The surface this binder covers is a mostly helical stretch of a coil-containing protein from Clostridia, where nonpolar side chains lie among polar and charged ones. The binder is a helical minibinder of 94 residues. All structures and effects below come from a structure prediction model, and real binding may differ.

Target sequence: MSRNEIEQKIRDLKTRLSCQESDIGDWKVAKCMEYSTLGLEAPYDFQELHEKRQAVRNEIDALEAELKIAPISEEEIA

Starting binder: SRRRRRRRIDRELLELINRIFRRLLRGDDNEEVDEEFVEGIEQILEEISSEDLLDYLMLFLEEFLSSMEYRGDPRGARLIRRIRSLFRRARRRR

Predicted structure:
Amino acid sequence: MSRNEIEQKIRDLKTRLSCQESDIGDWKVAKCMEYSTLGLEAPYDFQELHEKRQAVRNEIDALEAELKIAPISEEEIA
Amino acid sequence: SRRRRRRRIDRELLELINRIFRRLLRGDDNEEVDEEFVEGIEQILEEISSEDLLDYLMLFLEEFLSSMEYRGDPRGARLIRRIRSLFRRARRRR
């Protein structure tokens, strides 16, 4: 995978965490936390939501580590 | 019953945790605010005997602090390690 492809994948994964249209986005987390503070049952499976989000964060960390050791391509040097 | 009474007490403790979070989010980024947060969580953990509540609080804190880190707030990374340590100690006491 090229450095450009790694960087694009990282951006896409970060967008999955933050985008208001994402099925695992920050907006769902905020709603679950709000309901919990009111003593109400969360509207989504919070355990499942967290696990999916943590998997994405772990993937970002792995890609960032790969980016640090990836060889510099001739395309990027030019 | 004891389970129903404990569940009501647990809800009240969760509300206290949320008040502490709101204070942290409005406070300055400094070690004194960090210490107050960690101490507050530690005190709450000393009163909790339910493994289900411990699991839920850890889930809540893990997600909240990880989200702070990924938004670029360095308090997330600093606090999550300390909070994980507190939870490991609380589980060993059982």

Each mutant is compared with the baseline, the best design so far, which is initially the starting binder. Its third helix supplies most of the contacts, and its first helix reaches the target's Thr37.

The mutant carrying E62N and Y70R is expected to be a weaker binder. In the baseline, binder Glu62 only grazes target His50, while Tyr70 lies against the target's Arg57 and Ile60 and hydrogen-bonds to Asp61 and the Arg57 backbone. Losing that ring may matter, but the mutant cannot be placed reliably and the two mutations cannot be separated.

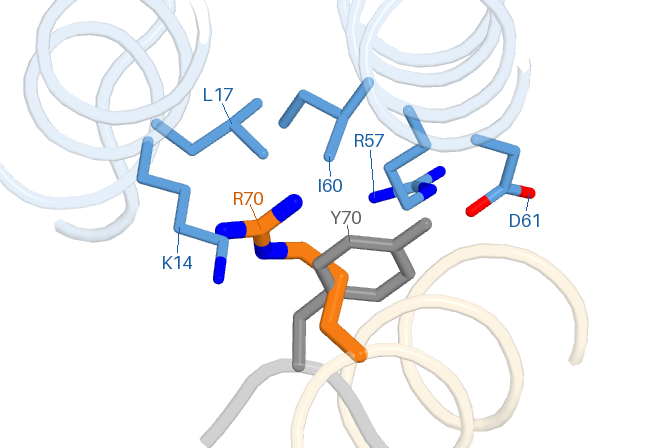
Y70R overlaid on the baseline pose near Lys14, Leu17, Arg57, Ile60 and Asp61, with the old side chain gray, the new one orange and target residues blue. Throughout, dashed lines are the polar contacts of just the one model drawn; a bond that most other predictions lack is treated as absent in the text.

F60L is expected to hurt. Binder Phe60 rests against target Met33, and aromatic rings pair well with methionine's flexible, sulfur-bearing chain. The smaller leucine probably fills this space less well, although its position is uncertain.

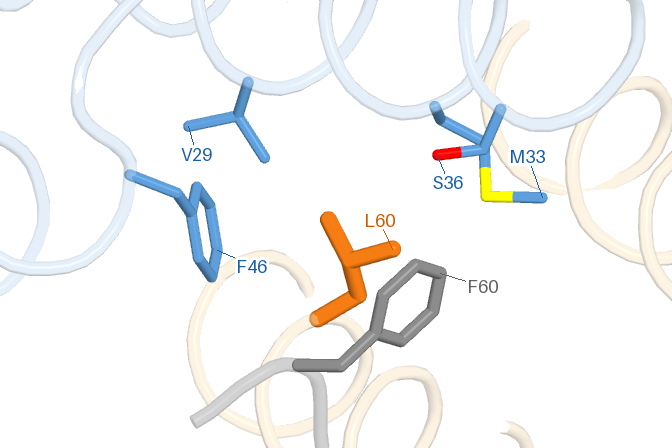
F60L with the target's Val29, Met33, Ser36 and Phe46.

With R11L and Y70R, the binder is predicted to bind far more weakly, and no dependable complex emerges. Binder Arg11 has no lasting target contact, so the evident loss is again Tyr70's interactions. Those do not explain why this pair fares worse than the earlier one.

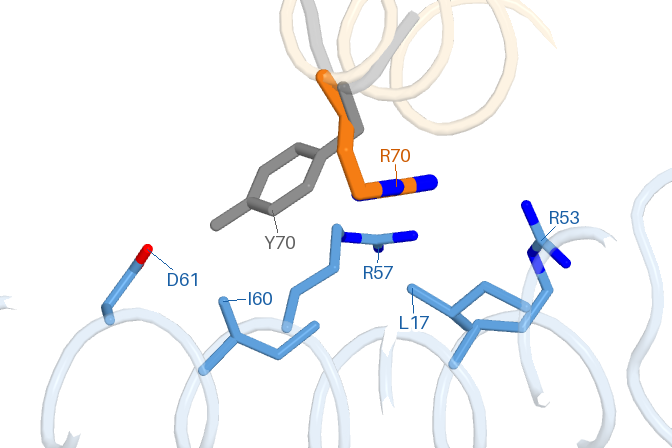
Y70R with the target's Leu17, Arg53, Arg57, Ile60 and Asp61.

R11I together with E63L is expected to hurt badly. Binder Glu63 forms salt bridges with the target's Arg53 and Arg57, hydrogen-bonds to His50, and lies against Val29, Met33 and Phe46. Leucine can make none of the polar interactions, a likely reason the model finds no clear docking, though R11I may contribute.

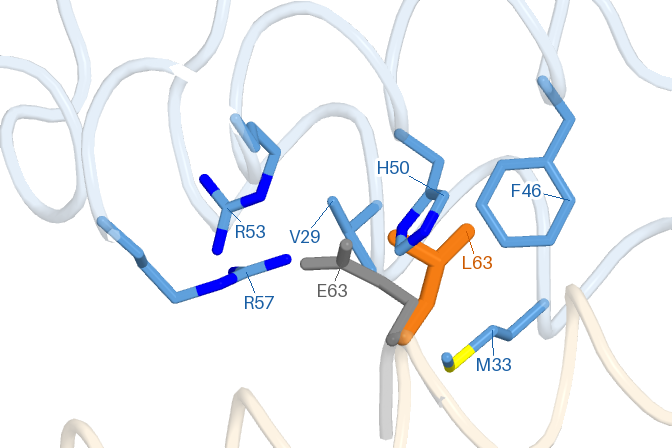
E63L overlaid on the baseline pose among the target's Val29, Met33, Phe46, His50, Arg53 and Arg57.

Combining V33A and S49E is expected to make little difference. Binder position 33 is in the second helix and position 49 in a loop, and neither engages the target steadily before or after mutation. The baseline stays.

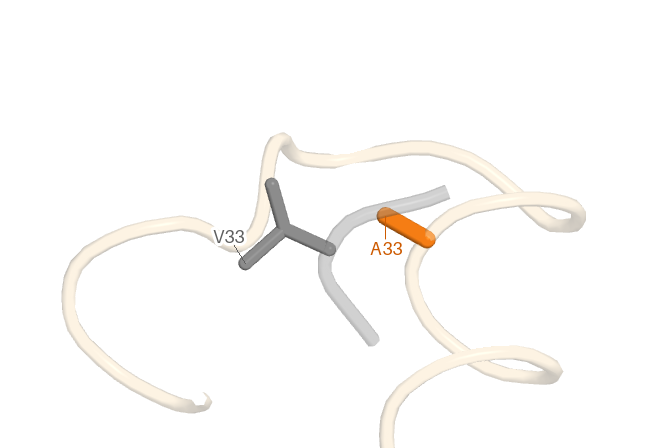
V33A, with no target residue near enough to draw.

E63N alone gives what is expected to be a much weaker binder, with no well-defined placement. Asparagine can hydrogen-bond, but it is shorter than glutamate and neutral, so it cannot form salt bridges with the target's arginines. Polarity by itself seems insufficient here.

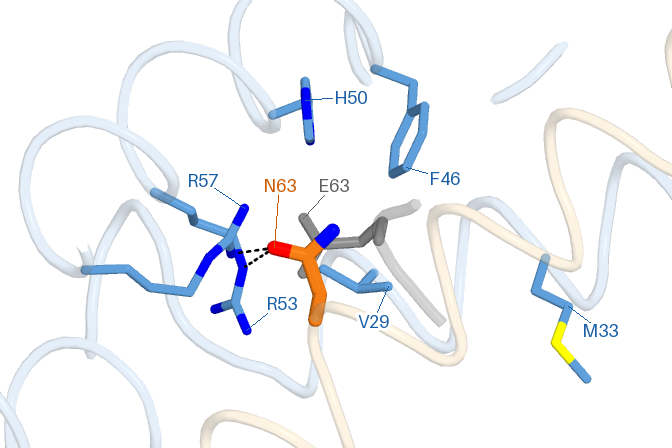
E63N among the target's Val29, Met33, Phe46, His50, Arg53 and Arg57.

The E63D mutant is predicted to bind about as tightly as the baseline, and is not carried forward. Aspartate keeps the links to the target's His50, Arg53 and Arg57 while giving up Val29, Met33 and Phe46, and binder Ser67 gains a hydrogen bond to Arg57. Since aspartate and asparagine are nearly the same size, the comparison suggests that charge matters more than reach.

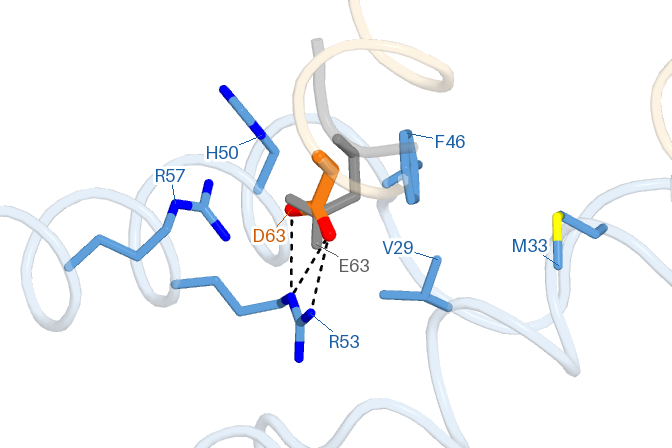
E63D among the target's Val29, Met33, Phe46, His50, Arg53 and Arg57.

N18L with I80V is expected to hurt. Binder Asn18, in the first helix, touches target Thr37, while Ile80, in the fourth, has no stable target contact. Leucine removes a polar amide from the interface and valine could alter the binder's own packing, but the uncertain complex supports neither explanation over the other.

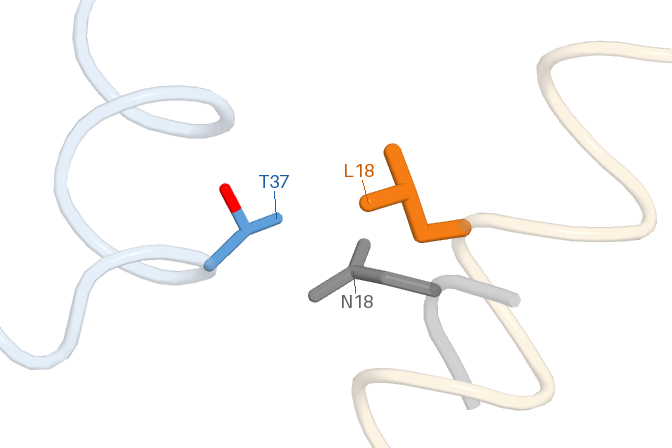
N18L overlaid on the baseline pose beside the target's Thr37.

The Y56S mutant is predicted to bind more weakly. Binder Tyr56 hydrogen-bonds to target Ser36 and nestles against both Ser36 and Phe46. Serine keeps a hydroxyl but presumably lacks the reach and surface for either job, and its contacts cannot be assigned with confidence.

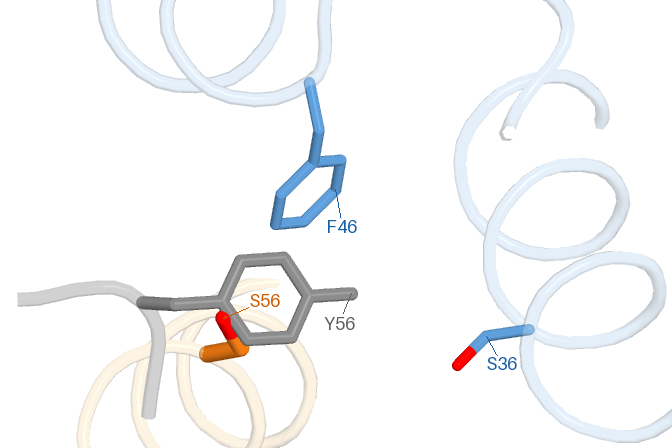
Y56S with the target's Ser36 and Phe46.

Pairing F60L with F64T is expected to give a weaker binder. The two binder phenylalanines, one helical turn apart, both cover target Met33, and smaller replacements probably leave it more exposed, though the docking is unresolved. F60L is unfavorable alone, so the share due to F64T is unknown.

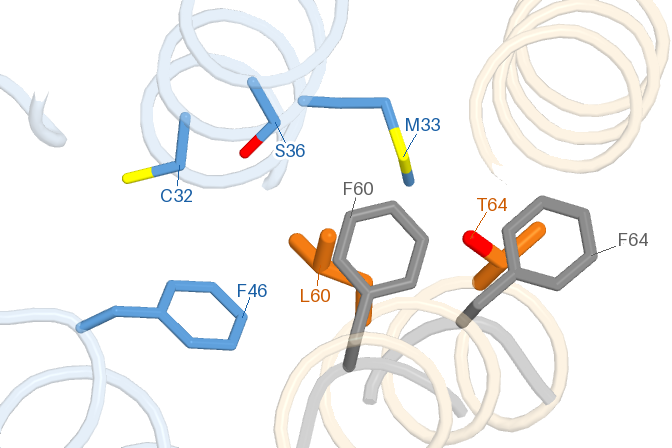
F60L and F64T with the target's Cys32, Met33, Ser36 and Phe46.

F60L plus R71D is also expected to hurt, leaving no trustworthy arrangement. Besides removing a ring from target Met33, it replaces binder Arg71, the salt-bridge partner of target Asp26, with a like-charged acid. Repulsion is plausible, but F60L could account for the result by itself.

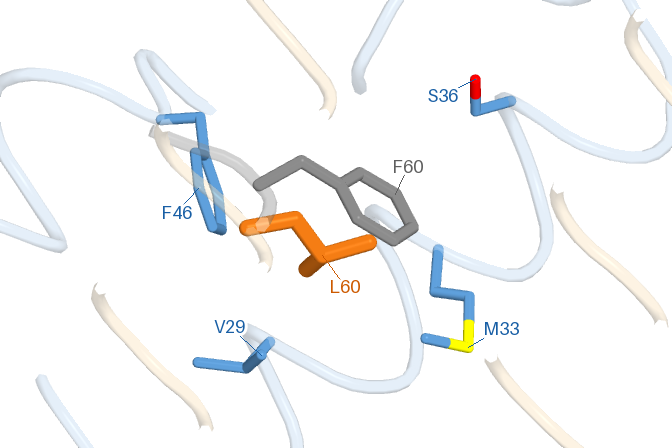
F60L with the target's Val29, Met33, Ser36 and Phe46.

A mutant bearing R22E and E63A is predicted to bind much more weakly and cannot be positioned reliably. Binder Arg22 has no persistent target contact in this baseline, whereas alanine at 63 removes the carboxylate facing the target's His50, Arg53 and Arg57. This fits the other neutral replacements there, though the charge reversal at 22 may add to the loss.

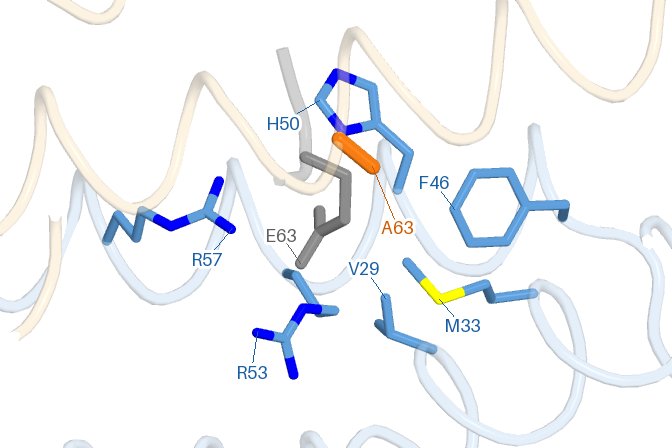
E63A among the target's Val29, Met33, Phe46, His50, Arg53 and Arg57.

With S67M and Y70K, the design is expected to be a much stronger binder, and it becomes the baseline. Binder Ser67's hydrogen bond to target Arg53 gives way to Met67 lying against Asp26 and Val29. Lys70 leaves the tyrosine's partners and forms a salt bridge with Asp26, while binder Arg71 loses its own. Elsewhere, the binder's Asn18, Phe21 and Phe60 gain contact with the target's Met33, Ala30 and Cys32, respectively. The pair seems to reseat the binder with fuller nonpolar coverage, and neither mutation can be credited alone.

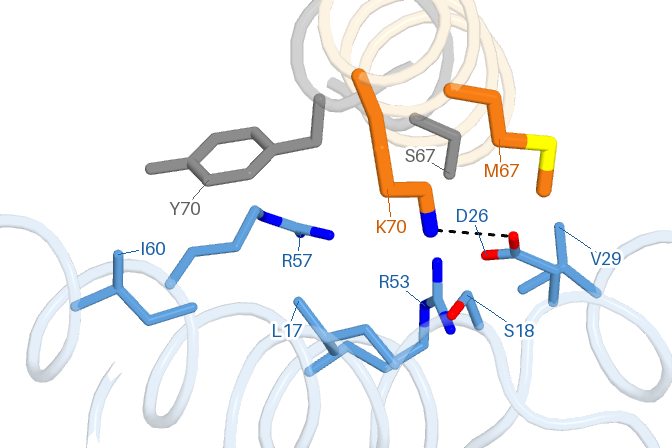
S67M and Y70K with the target's Leu17, Ser18, Asp26, Val29, Arg53, Arg57 and Ile60.

I17V and M67P together are expected to hurt severely. Binder Ile17 touches target Met33, and valine has less reach. Proline removes the long side chain lying over the target's Asp26 and Val29 and, lacking a backbone NH, may distort the third helix. Either could contribute, and the resulting complex is too uncertain to tell.

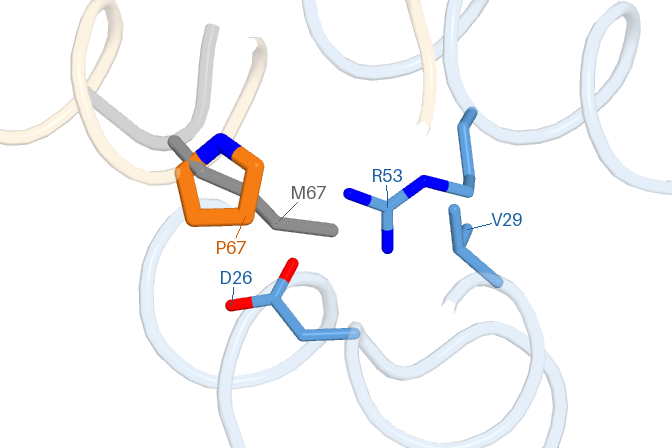
M67P overlaid on the baseline pose near the target's Asp26, Val29 and Arg53.

The mutant with N18L and K70R is predicted to bind far more weakly. Binder Leu18 keeps target Thr37 but loses Asn18's contact with Met33. Arg70 retains the salt bridge to target Asp26, while coming close to the like-charged Arg53. The binder's Phe21 and Phe60 lose the target's Ala30 and Val29, respectively, and new contacts at Thr37 and Gln47 apparently do not compensate.

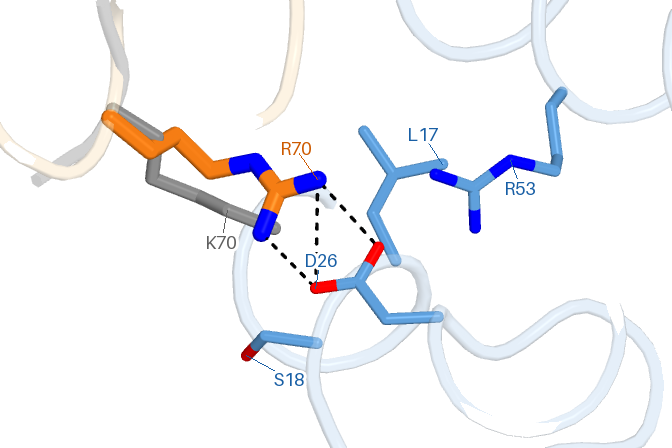
K70R with the target's Leu17, Ser18, Asp26 and Arg53.

E15R with F87V is expected to help, and both mutations enter the baseline. Binder Glu15 only brushes target Thr37, whereas the longer arginine settles against it, although binder Phe21 loses target Ala30. Position 87, in the fourth helix, makes no steady target contact either way. Arg15 offers the more direct explanation, but an indirect effect of Val87 remains possible.

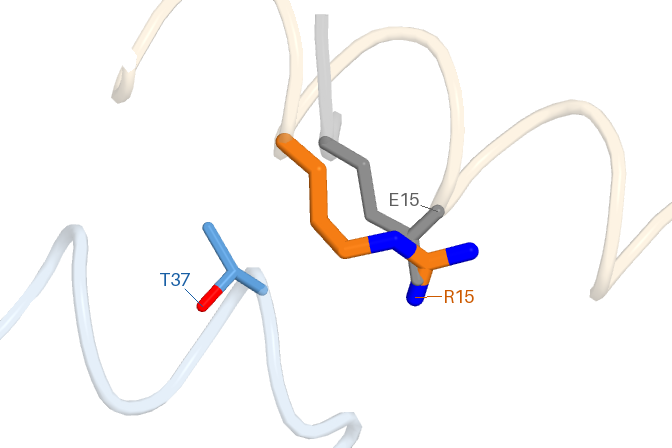
E15R beside the target's Thr37.

K70R on its own is predicted to bind more tightly, and is kept. In this baseline, binder Lys70 only skims the target's Leu17, Ser18 and Asp26. Arginine's broad guanidinium group restores the salt bridge to Asp26, which seems to outweigh its closeness to target Arg53. This points to N18L as the likelier liability in the earlier pair, although the baselines differ.

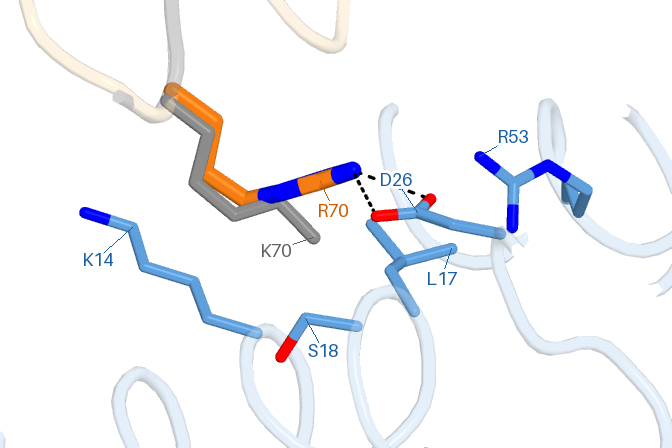
K70R with the target's Lys14, Leu17, Ser18, Asp26 and Arg53.

The best design overall carries E15R, S67M, Y70R and F87V. It is expected to be a much stronger binder than the starting design, and its interface is modelled with confidence.

Final binder: SRRRRRRRIDRELLRLINRIFRRLLRGDDNEEVDEEFVEGIEQILEEISSEDLLDYLMLFLEEFLSMMERRGDPRGARLIRRIRSLVRRARRRR

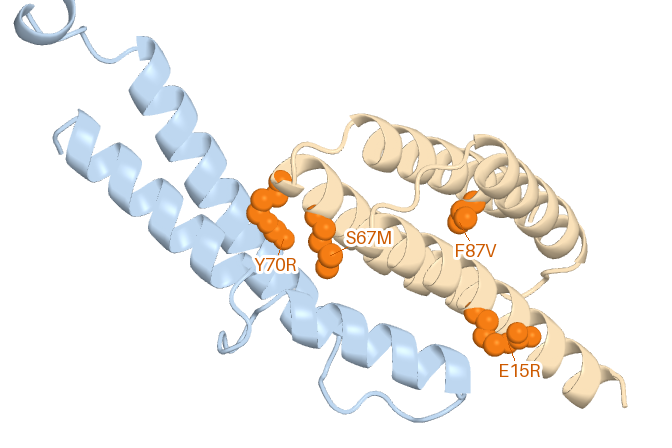
The whole final complex, with the target pale blue, the binder pale orange and side chains that differ from the start as orange spheres.

For this target, the predictions favor an acid at binder position 63, either glutamate or aspartate, facing His50, Arg53 and Arg57. Beside it they favor large aromatic side chains: Tyr56 against the target's Ser36 and Phe46, and Phe60 over Val29, Cys32, Met33 and Phe46, with Phe64 also covering Met33. Further along the third helix, they favor Met67 against target Val29 combined with a positive residue at 70 for Asp26, preferably arginine. That preference depends on context, since both mutants with Arg70 alongside Ser67 are predicted to bind more weakly.

The first helix completes the modelled interface, with Leu14, Arg15, Ile17 and Asn18 around the target's Met33 and Thr37, and Asn18 and Arg22 making polar links to target Glu34. The predictions argue against neutral residues at binder position 63 and smaller ones at 56 or 60. On the less direct evidence of paired mutations, they also discourage leucine at 18 and proline at 67.